# Mutations in a minibinder against an Onchocerca BACK domain-containing protein

The target was a BACK domain-containing protein from Onchocerca, possibly a single domain of it.

Target sequence: MKTMVLVELASQKTDALIQALIIVGSERSIFGGLMARQKIERIAAAKFQDIVQHKLFGSIPPIIFANIISRCDLHIEKEIDVVDAGIAWICQQEKSLISSALVFSRIRSAFLSRGDRNTIQERFKTLPNGEKARILIKYFIFNLN

Starting binder sequence: VSYYRSRGGYSAEIEALNEYYSLRFLAAEEAEEDEDDDDDDDDDDDDLSPAERLALRLIREYNREVREILRRQ

Predicted complex (target, then binder):
């Protein structure tokens, strides 16, 4: 599939964008796939609100999701929006602790206010992953200083 | 009224760090998948599994490296 066709489809429909993200996350090619991956991740960053609301959002591979939220051009209003997206990603589909740790490591703590940190702490208490979520809360909140 | 915000400057050092740690997290997850299937160890208390300890070590190392890079900027 040509890069132009993949990018065009992903730009037109969120369903196509999500499928493209899943496809690029399953390949480890250093040739031909890298430019397509970067373009699809940039489109996802530009349409972040659309992908977060999609029913298959939780199926986006951890490394691809981490790449998207690491971008400086991520289309968000506040850094706590990234935390909310990470929580939604875990809630839609169960994640390992290691995958969750990767994703949450990309949150830029310098942009979180003290009020944001308190809000995050409360939100993590409601996560369905019990004790593993509590471990992440302990290290995410208190080690981001 | 859409508020779009740049999330600060991403240096080439931080981009390289992110790629390196993505590979380290993936390797840690693959190691967890290859562990022996021994289910008599119930880890519901505060004791961490080897994979959990590794994940937390990776988070601390990554955060230290990011802080160091940002401090030099």
């Amino acid at each position: 599939m040509k890069t132009m066709v993949l990018v065009e489809l992903a730009s037109q429909k969120t369903d196509a964008l999500i499928q493209a993200l899943i496809i690029v996350g399953s390949e480890r090619s250093i040739f031909g796939g890298l430019m397509a991956r970067q373009k699809i991740e940039r489109i996802a960053a530009a349409k972040f609100q659309d992908i977060v609301q999609h029913k298959l959002f939780g199926s986006i591979p951890p490394i691809i999701f981490a790449n998207i939220i690491s971008r400086c051009d991520l289309h968000i209003e506040k850094e706590i929006d990234v935390v909310d997206a990470g929580i939604a990603w875990i809630c839609q589909q169960e994640k390992s602790l290691i995958s969750s740790a990767l994703v949450f490591s990309r949150i830029r703590s310098a942009f979180l206010s003290r009020g944001d940190r308190n809000t995050i702490q409360e939100r993590f208490k409601t996560l369905p992953n019990g004790e593993k979520a509590r471990i992440l809360i302990k290290y995410f909140i208190f080690n981001l200083n | 009224v859409s508020y779009y915000r740049s999330r600060g400057g991403y240096s080439a050092e931080i981009e390289a760090l992110n790629e390196y740690y993505s590979l380290r997290f993936l390797a840690a997850e693959e190691a967890e998948e290859d562990e022996d299937d021994d289910d008599d160890d119930d880890d519901d208390d505060d004791d961490l599994s080897p994979a959990e300890r590794l994940a937390l070590r990776l988070i601390r190392e990554y955060n230290r490296e990011v802080r160091e890079i940002l401090r030099r900027q």

All structures and effects on binding described here were computationally predicted rather than measured.

## Trial 1: Y21K, L26D and A55G

Together, Y21K, L26D and A55G were predicted to impair binding severely, and the starting design remained the running best. In the binder's first helix, Leu26 had rested against target Ile63, while Tyr21 only grazed target Arg106. Ala55, in the second helix, had lain at the edge of target Leu97, Ile98 and Ala101. The variant could not be placed reliably on the target. A carboxylate beside isoleucine and a helix-weakening glycine were both plausible liabilities, but their effects could not be separated.

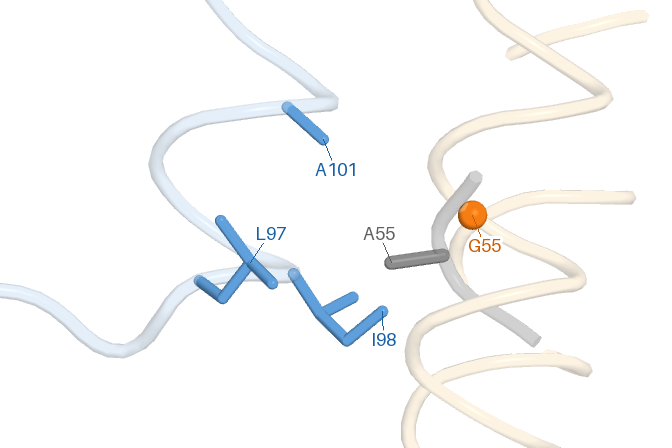
A55G beside target Leu97, Ile98 and Ala101, with the old side chain in gray, the new one in orange and target residues in blue. Dashes in these pictures mark polar contacts in a single prediction; some don't hold up in repeat predictions, and the text doesn't count them.

## Trial 2: R5H, E19R and E29V

The calculation disfavored R5H, E19R and E29V, and the set was discarded. In the binder's N-terminal loop, His5 made closer contact than arginine had, forming a backbone hydrogen bond with target Ile76 and lying against Ile76, Glu77, Lys78 and Phe111. Position 19, in the first helix, stayed peripheral. Further along that helix, Val29 retained contact with target Ile98 but could not replace the glutamate's hydrogen bonds to target Ser96 and Ser99. The binder also shifted, moving its Asn18 from target Arg106 to Ser70. The polar contacts given up may have outweighed those gained.

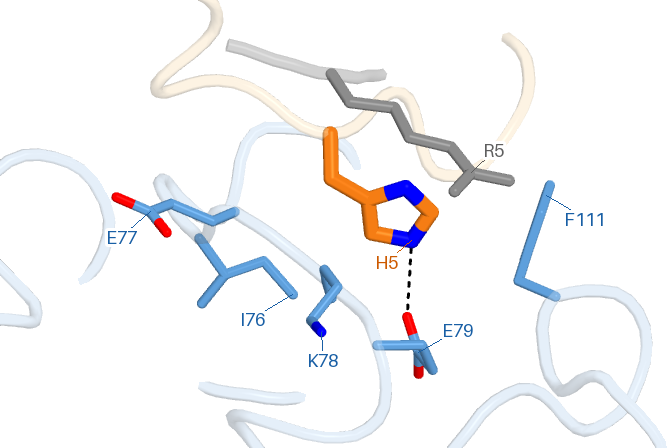
R5H with target Ile76, Glu77, Lys78, Glu79 and Phe111.

## Trial 3: I59T

I59T was predicted to leave binding about the same and was not retained. In the binder's second helix, Ile59 had touched target Ala101, whereas the smaller, more polar threonine met Ser105 and Phe140 in a shifted pose. Binder Asp46 gained salt bridges to target Arg134 and Lys138, but binder Tyr10 and Phe25 lost some packing. These changes may have offset one another.

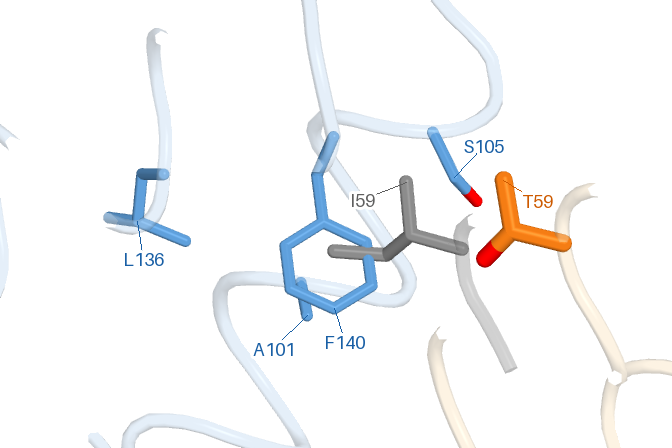
I59T with target Ala101, Ser105, Leu136 and Phe140.

## Trial 4: R5L, R7L and F25W

The predicted effect of R5L, R7L and F25W was negative, so the running best was unchanged. Arg7, in the binder's N-terminal loop, had formed a salt bridge with target Glu79 and a hydrogen bond to the backbone of target Ile69. Leucine could make neither and, as the pose shifted, settled against target Phe111. Leu5 remained marginal, and Trp25 in the first helix covered the same target residues as phenylalanine: Ile98, Ala101 and Leu102. Loss of the arginine's polar contacts was a likely cause, though it was not tested alone.

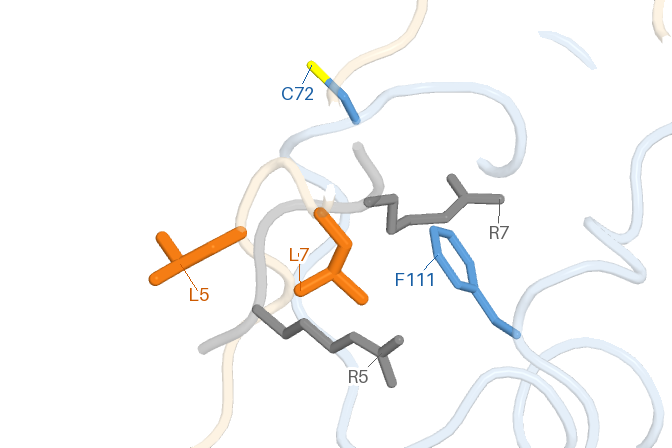
R7L and R5L with target Cys72 and Phe111, the old binder laid onto the new pose.

## Trial 5: N18K, A28E and N63D

N18K, A28E and N63D were expected to hurt binding greatly and were set aside. In the binder's first helix, Asn18 had contacted target Arg106, including through a backbone hydrogen bond, and Ala28 had sat against target Ile98. Binder Asn63, in the second helix, had only brushed target Ser105 and Asn143. No dependable complex emerged for the variant. Lysine near an arginine, or glutamate against a hydrophobic side chain, could each have contributed.

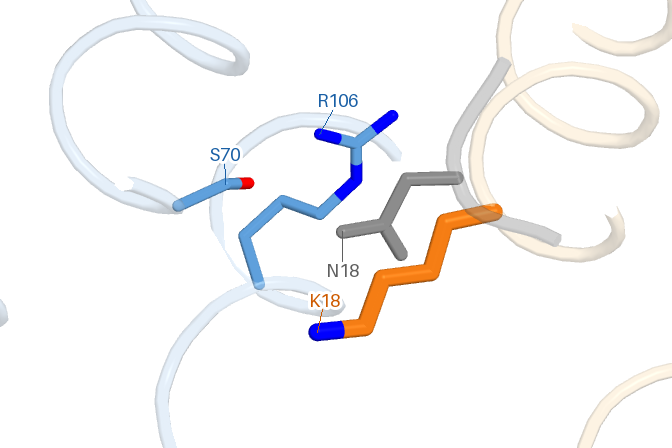
N18K with target Ser70 and Arg106.

## Trial 6: E32Y

The calculation was essentially indifferent to E32Y, which was not carried forward. Both glutamate and tyrosine at this position in the binder's first helix leaned on target Ile98. The aromatic ring found no additional partner, suggesting that extra hydrophobic surface offered little here.

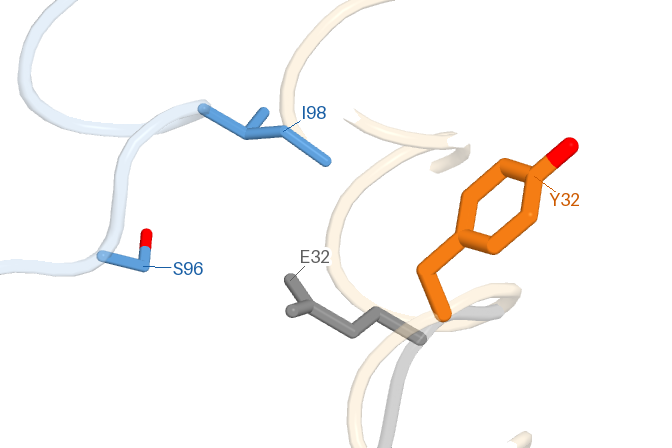
E32Y with target Ser96 and Ile98.

## Trial 7: Y4F, R7L and Y62T

Y4F, R7L and Y62T were strongly disfavored by the calculation, leaving the starting design in place. Binder Tyr4 had made only glancing contact with target Leu74 and Ile76. The other mutations removed more: the polar contacts of binder Arg7, and the ring of Tyr62, which had extended from the second helix over target Ser105 and Arg106. The variant had no reliable binding pose. Since R7L had still permitted one in trial 4, Y62T was a reasonable suspect, although the accompanying mutations differed.

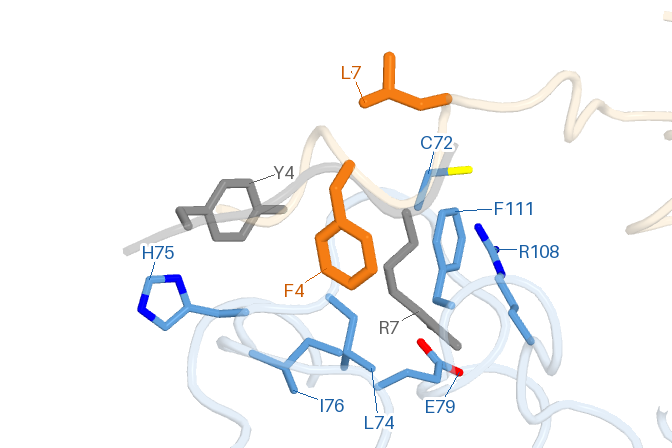
Y4F and R7L with target Cys72, Leu74, His75, Ile76, Glu79, Arg108 and Phe111, the variant laid onto the earlier design's pose.

## Trial 8: Y62E

On its own, Y62E was predicted to impair binding drastically, and it was rejected. The contact of binder Tyr62 with target Ser105 and Arg106 gave way to a complex too uncertain to interpret. Although glutamate could in principle pair with arginine, it did not substitute for tyrosine. With the previous trial, this suggested that the site needed a broad aromatic surface, which neither glutamate nor threonine supplied.

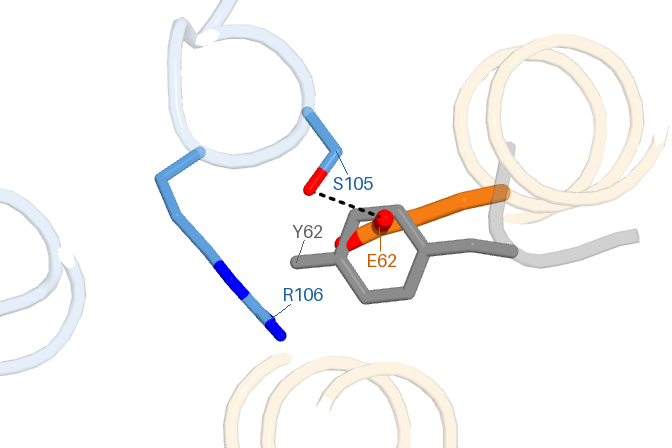
Y62E with target Ser105 and Arg106.

## Trial 9: N63Q

N63Q was predicted to improve binding, and the variant became the running best. Asparagine had scarcely reached the target from the binder's second helix. Glutamine, longer by a methylene group, hydrogen-bonded to the backbone of target Ser105 and lay against target Tyr139. Binder Glu52 also gained a salt bridge to target Arg134, albeit close to the like-charged Glu131. The added reach probably brought the amide within range of the target's main chain.

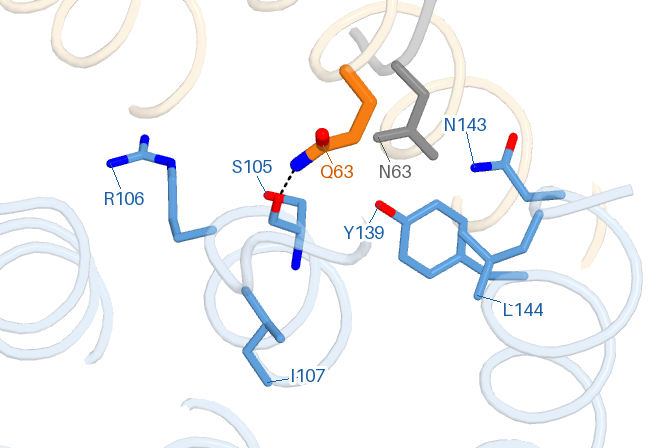
N63Q with target Ser105, Arg106, Ile107, Tyr139, Asn143 and Leu144.

## Trial 10: Y4Q, S22N and D46E

Added to N63Q, the mutations Y4Q, S22N and D46E had a positive predicted effect, and all were carried forward. In the binder's first helix, Asn22 preserved serine's contact with target Ile63 and hydrogen bond to Arg106, and added a hydrogen bond to target Asn67. In the loop between the helices, Asp46 had lacked a steady partner, whereas the longer Glu46 formed salt bridges with target Arg134 and Lys138 and a hydrogen bond with Tyr139. Binder Gln4 made no persistent contact. Elsewhere, binder Gln63 gained hydrogen bonds to target Ser109 and the Ile107 backbone. The richer polar network plausibly explained the result, but no single mutation could be credited.

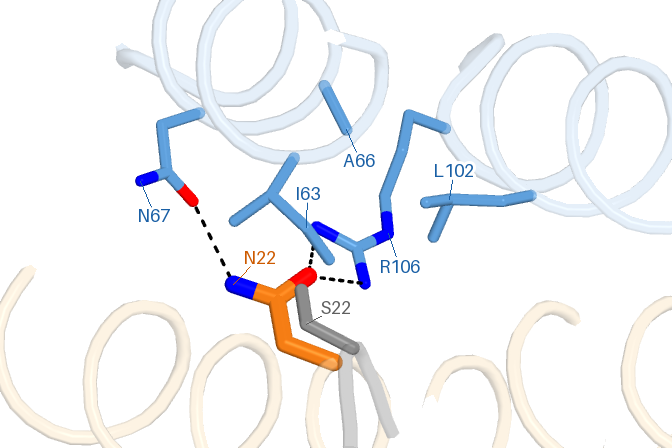
S22N with target Ile63, Ala66, Asn67, Leu102 and Arg106.

## Trial 11: N22G

N22G was expected to hurt binding, so the running best kept Asn22. Glycine gave up the hydrogen bonds to target Asn67 and Arg106 and nearly all contact with target Ile63. Binder Gln63 also lost its bonds to target Ile107 and Ser109. Position 22 therefore appeared to need a side chain that could both pack and hydrogen-bond, although glycine may also have loosened the helix.

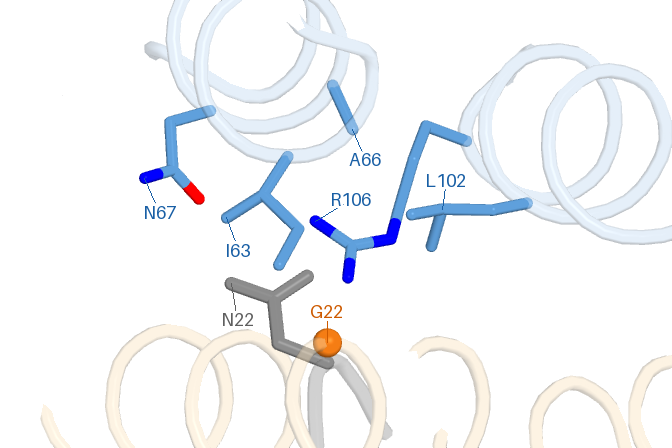
N22G with target Ile63, Ala66, Asn67, Leu102 and Arg106.

## Trial 12: I59M

The calculation favored I59M, which joined the running best. Binder Ile59 had by then contacted target Ala101 and Ser105. Methionine kept both and extended to Phe104, Leu136, Tyr139 and Phe140. Its long, flexible side chain apparently filled this largely hydrophobic pocket better than the shorter, branched isoleucine or threonine. In the binder's N-terminal loop, Arg7 also took over from Arg5 in bonding to the backbone of target Ile69 and Arg71, and regained its salt bridge to Glu79.

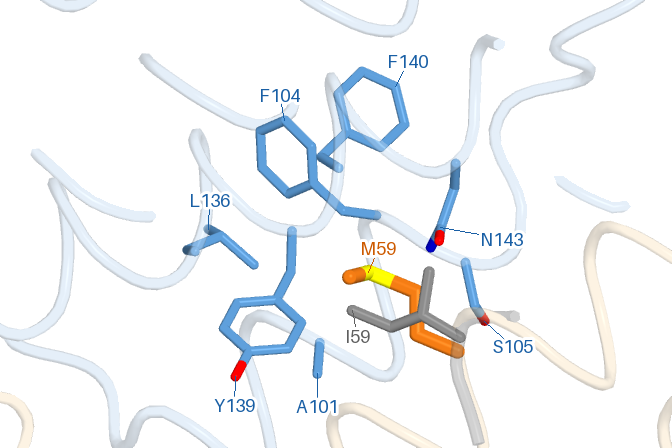
I59M with target Ala101, Phe104, Ser105, Leu136, Tyr139, Phe140 and Asn143.

## Trial 13: G9L

G9L was expected to help binding and was incorporated into the running best. Like glycine, leucine at this position in the binder's N-terminal loop only skimmed target Cys72, so the contacts did not explain the gain. Replacing glycine might have restricted the loop's flexibility, but this remained conjecture.

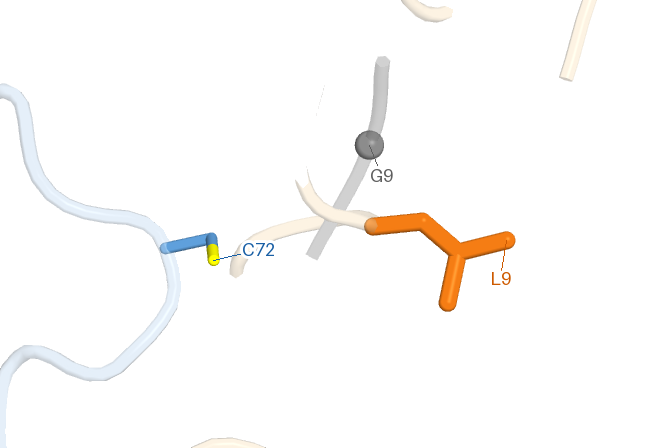
G9L with target Cys72.

## Trial 14: V66L

The predicted effect of V66L was negative, and valine was retained. Val66, in the binder's second helix, had no stable target contact, and leucine reached only the fringe of target Arg108. Meanwhile, binder Gln63 lost a hydrogen bond to the backbone of target Phe104. The larger side chain may have disturbed this neighbor, a helical turn away, while adding little itself.

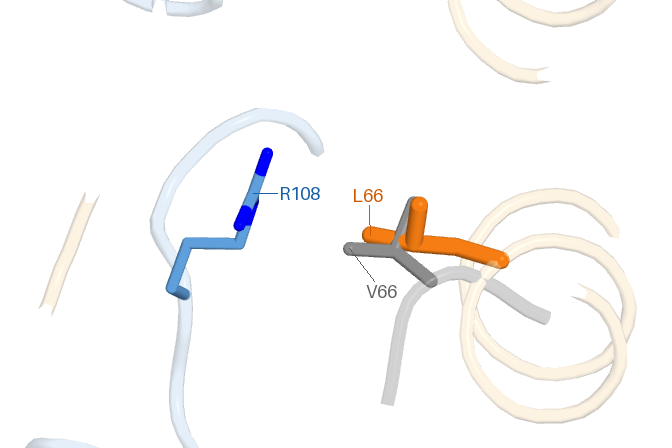
V66L with target Arg108.

## Trial 15: Q4Y

Q4Y, which restored the original residue, was predicted to impair binding and was not kept. Gln4, in the binder's N-terminal loop, had come to rest on target Asp73, and tyrosine did the same. However, binder Arg7 lost its hydrogen bond to the backbone of target Arg71, and binder Glu52 lost a salt bridge to target Lys132. Any advantage of glutamine thus seemed indirect, perhaps arising from how the loop was seated.

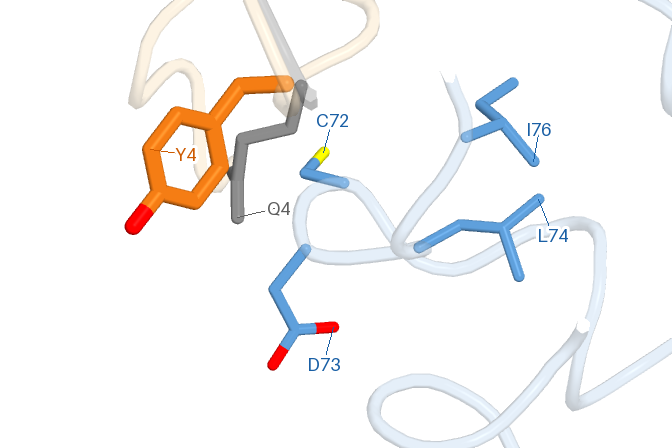
Q4Y with target Cys72, Asp73, Leu74 and Ile76.

## Trial 16: R60M

R60M had no appreciable predicted effect, and the running best stood. In the binder's second helix, Arg60 had lain against target Asn143, whereas methionine contacted Tyr139 and binder Gln63 picked up a hydrogen bond to Asn143. This exchange of partners suggested that the positive charge was dispensable.

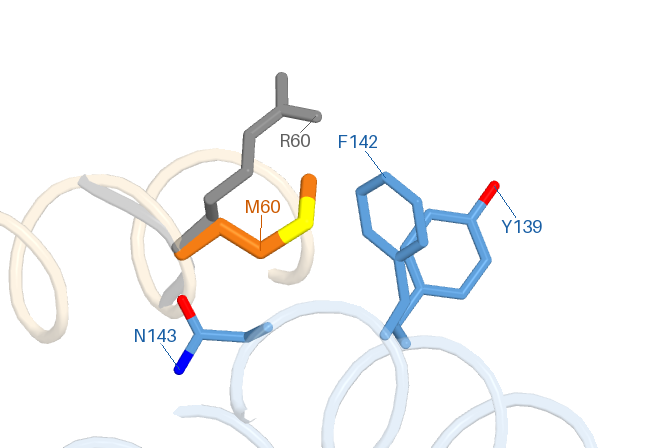
R60M with target Tyr139, Phe142 and Asn143.

## The final design and the target's preferences

The best design overall came from trial 13 and carried Y4Q, G9L, S22N, D46E, I59M and N63Q. It was predicted to bind far better than the starting design, with a confidently modelled interface.

Final binder sequence: VSYQRSRGLYSAEIEALNEYYNLRFLAAEEAEEDEDDDDDDDDDDEDLSPAERLALRLMREYQREVREILRRQ

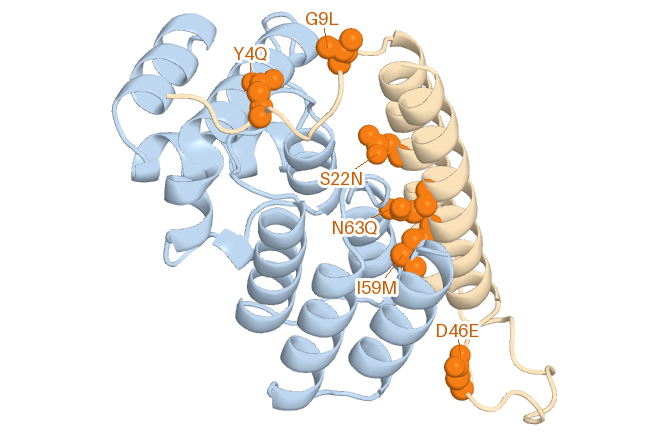
The whole final complex, with the target in pale blue, the binder in pale orange and side chains that differ from the start as orange spheres.

The predictions favored a hydrophobic center built on both binder helices. Position 59 did best with a long, flexible, nonpolar side chain reaching toward target Phe104, Leu136, Tyr139 and Phe140, and position 62 with tyrosine over target Ser105 and Arg106. Binder Phe25, Leu26, Ala28 and Ala55 covered target Ile63, Ile98, Ala101 and Leu102, although none was varied alone.

Around this center, the calculations preferred polar side chains with sufficient reach: Asn22 for target Asn67 and Arg106, and Gln63 for target Ser109 and the backbone at Phe104, Ser105 and Ile107. Binder Arg7 paired with target Glu79, Glu29 with Ser96, and Glu46 with Lys138, but their support came from combined mutations. Gln4 and Leu9 were favored for less evident reasons, while positions 32 and 60 tolerated the substitutions tried.

The predictions argued against glutamate in place of Tyr62, glycine at position 22, leucine at 66 and tyrosine at 4. More tentatively, they discouraged removing Arg7 or placing acidic side chains against the target's Ile63 and Ile98 from binder positions 26 and 28.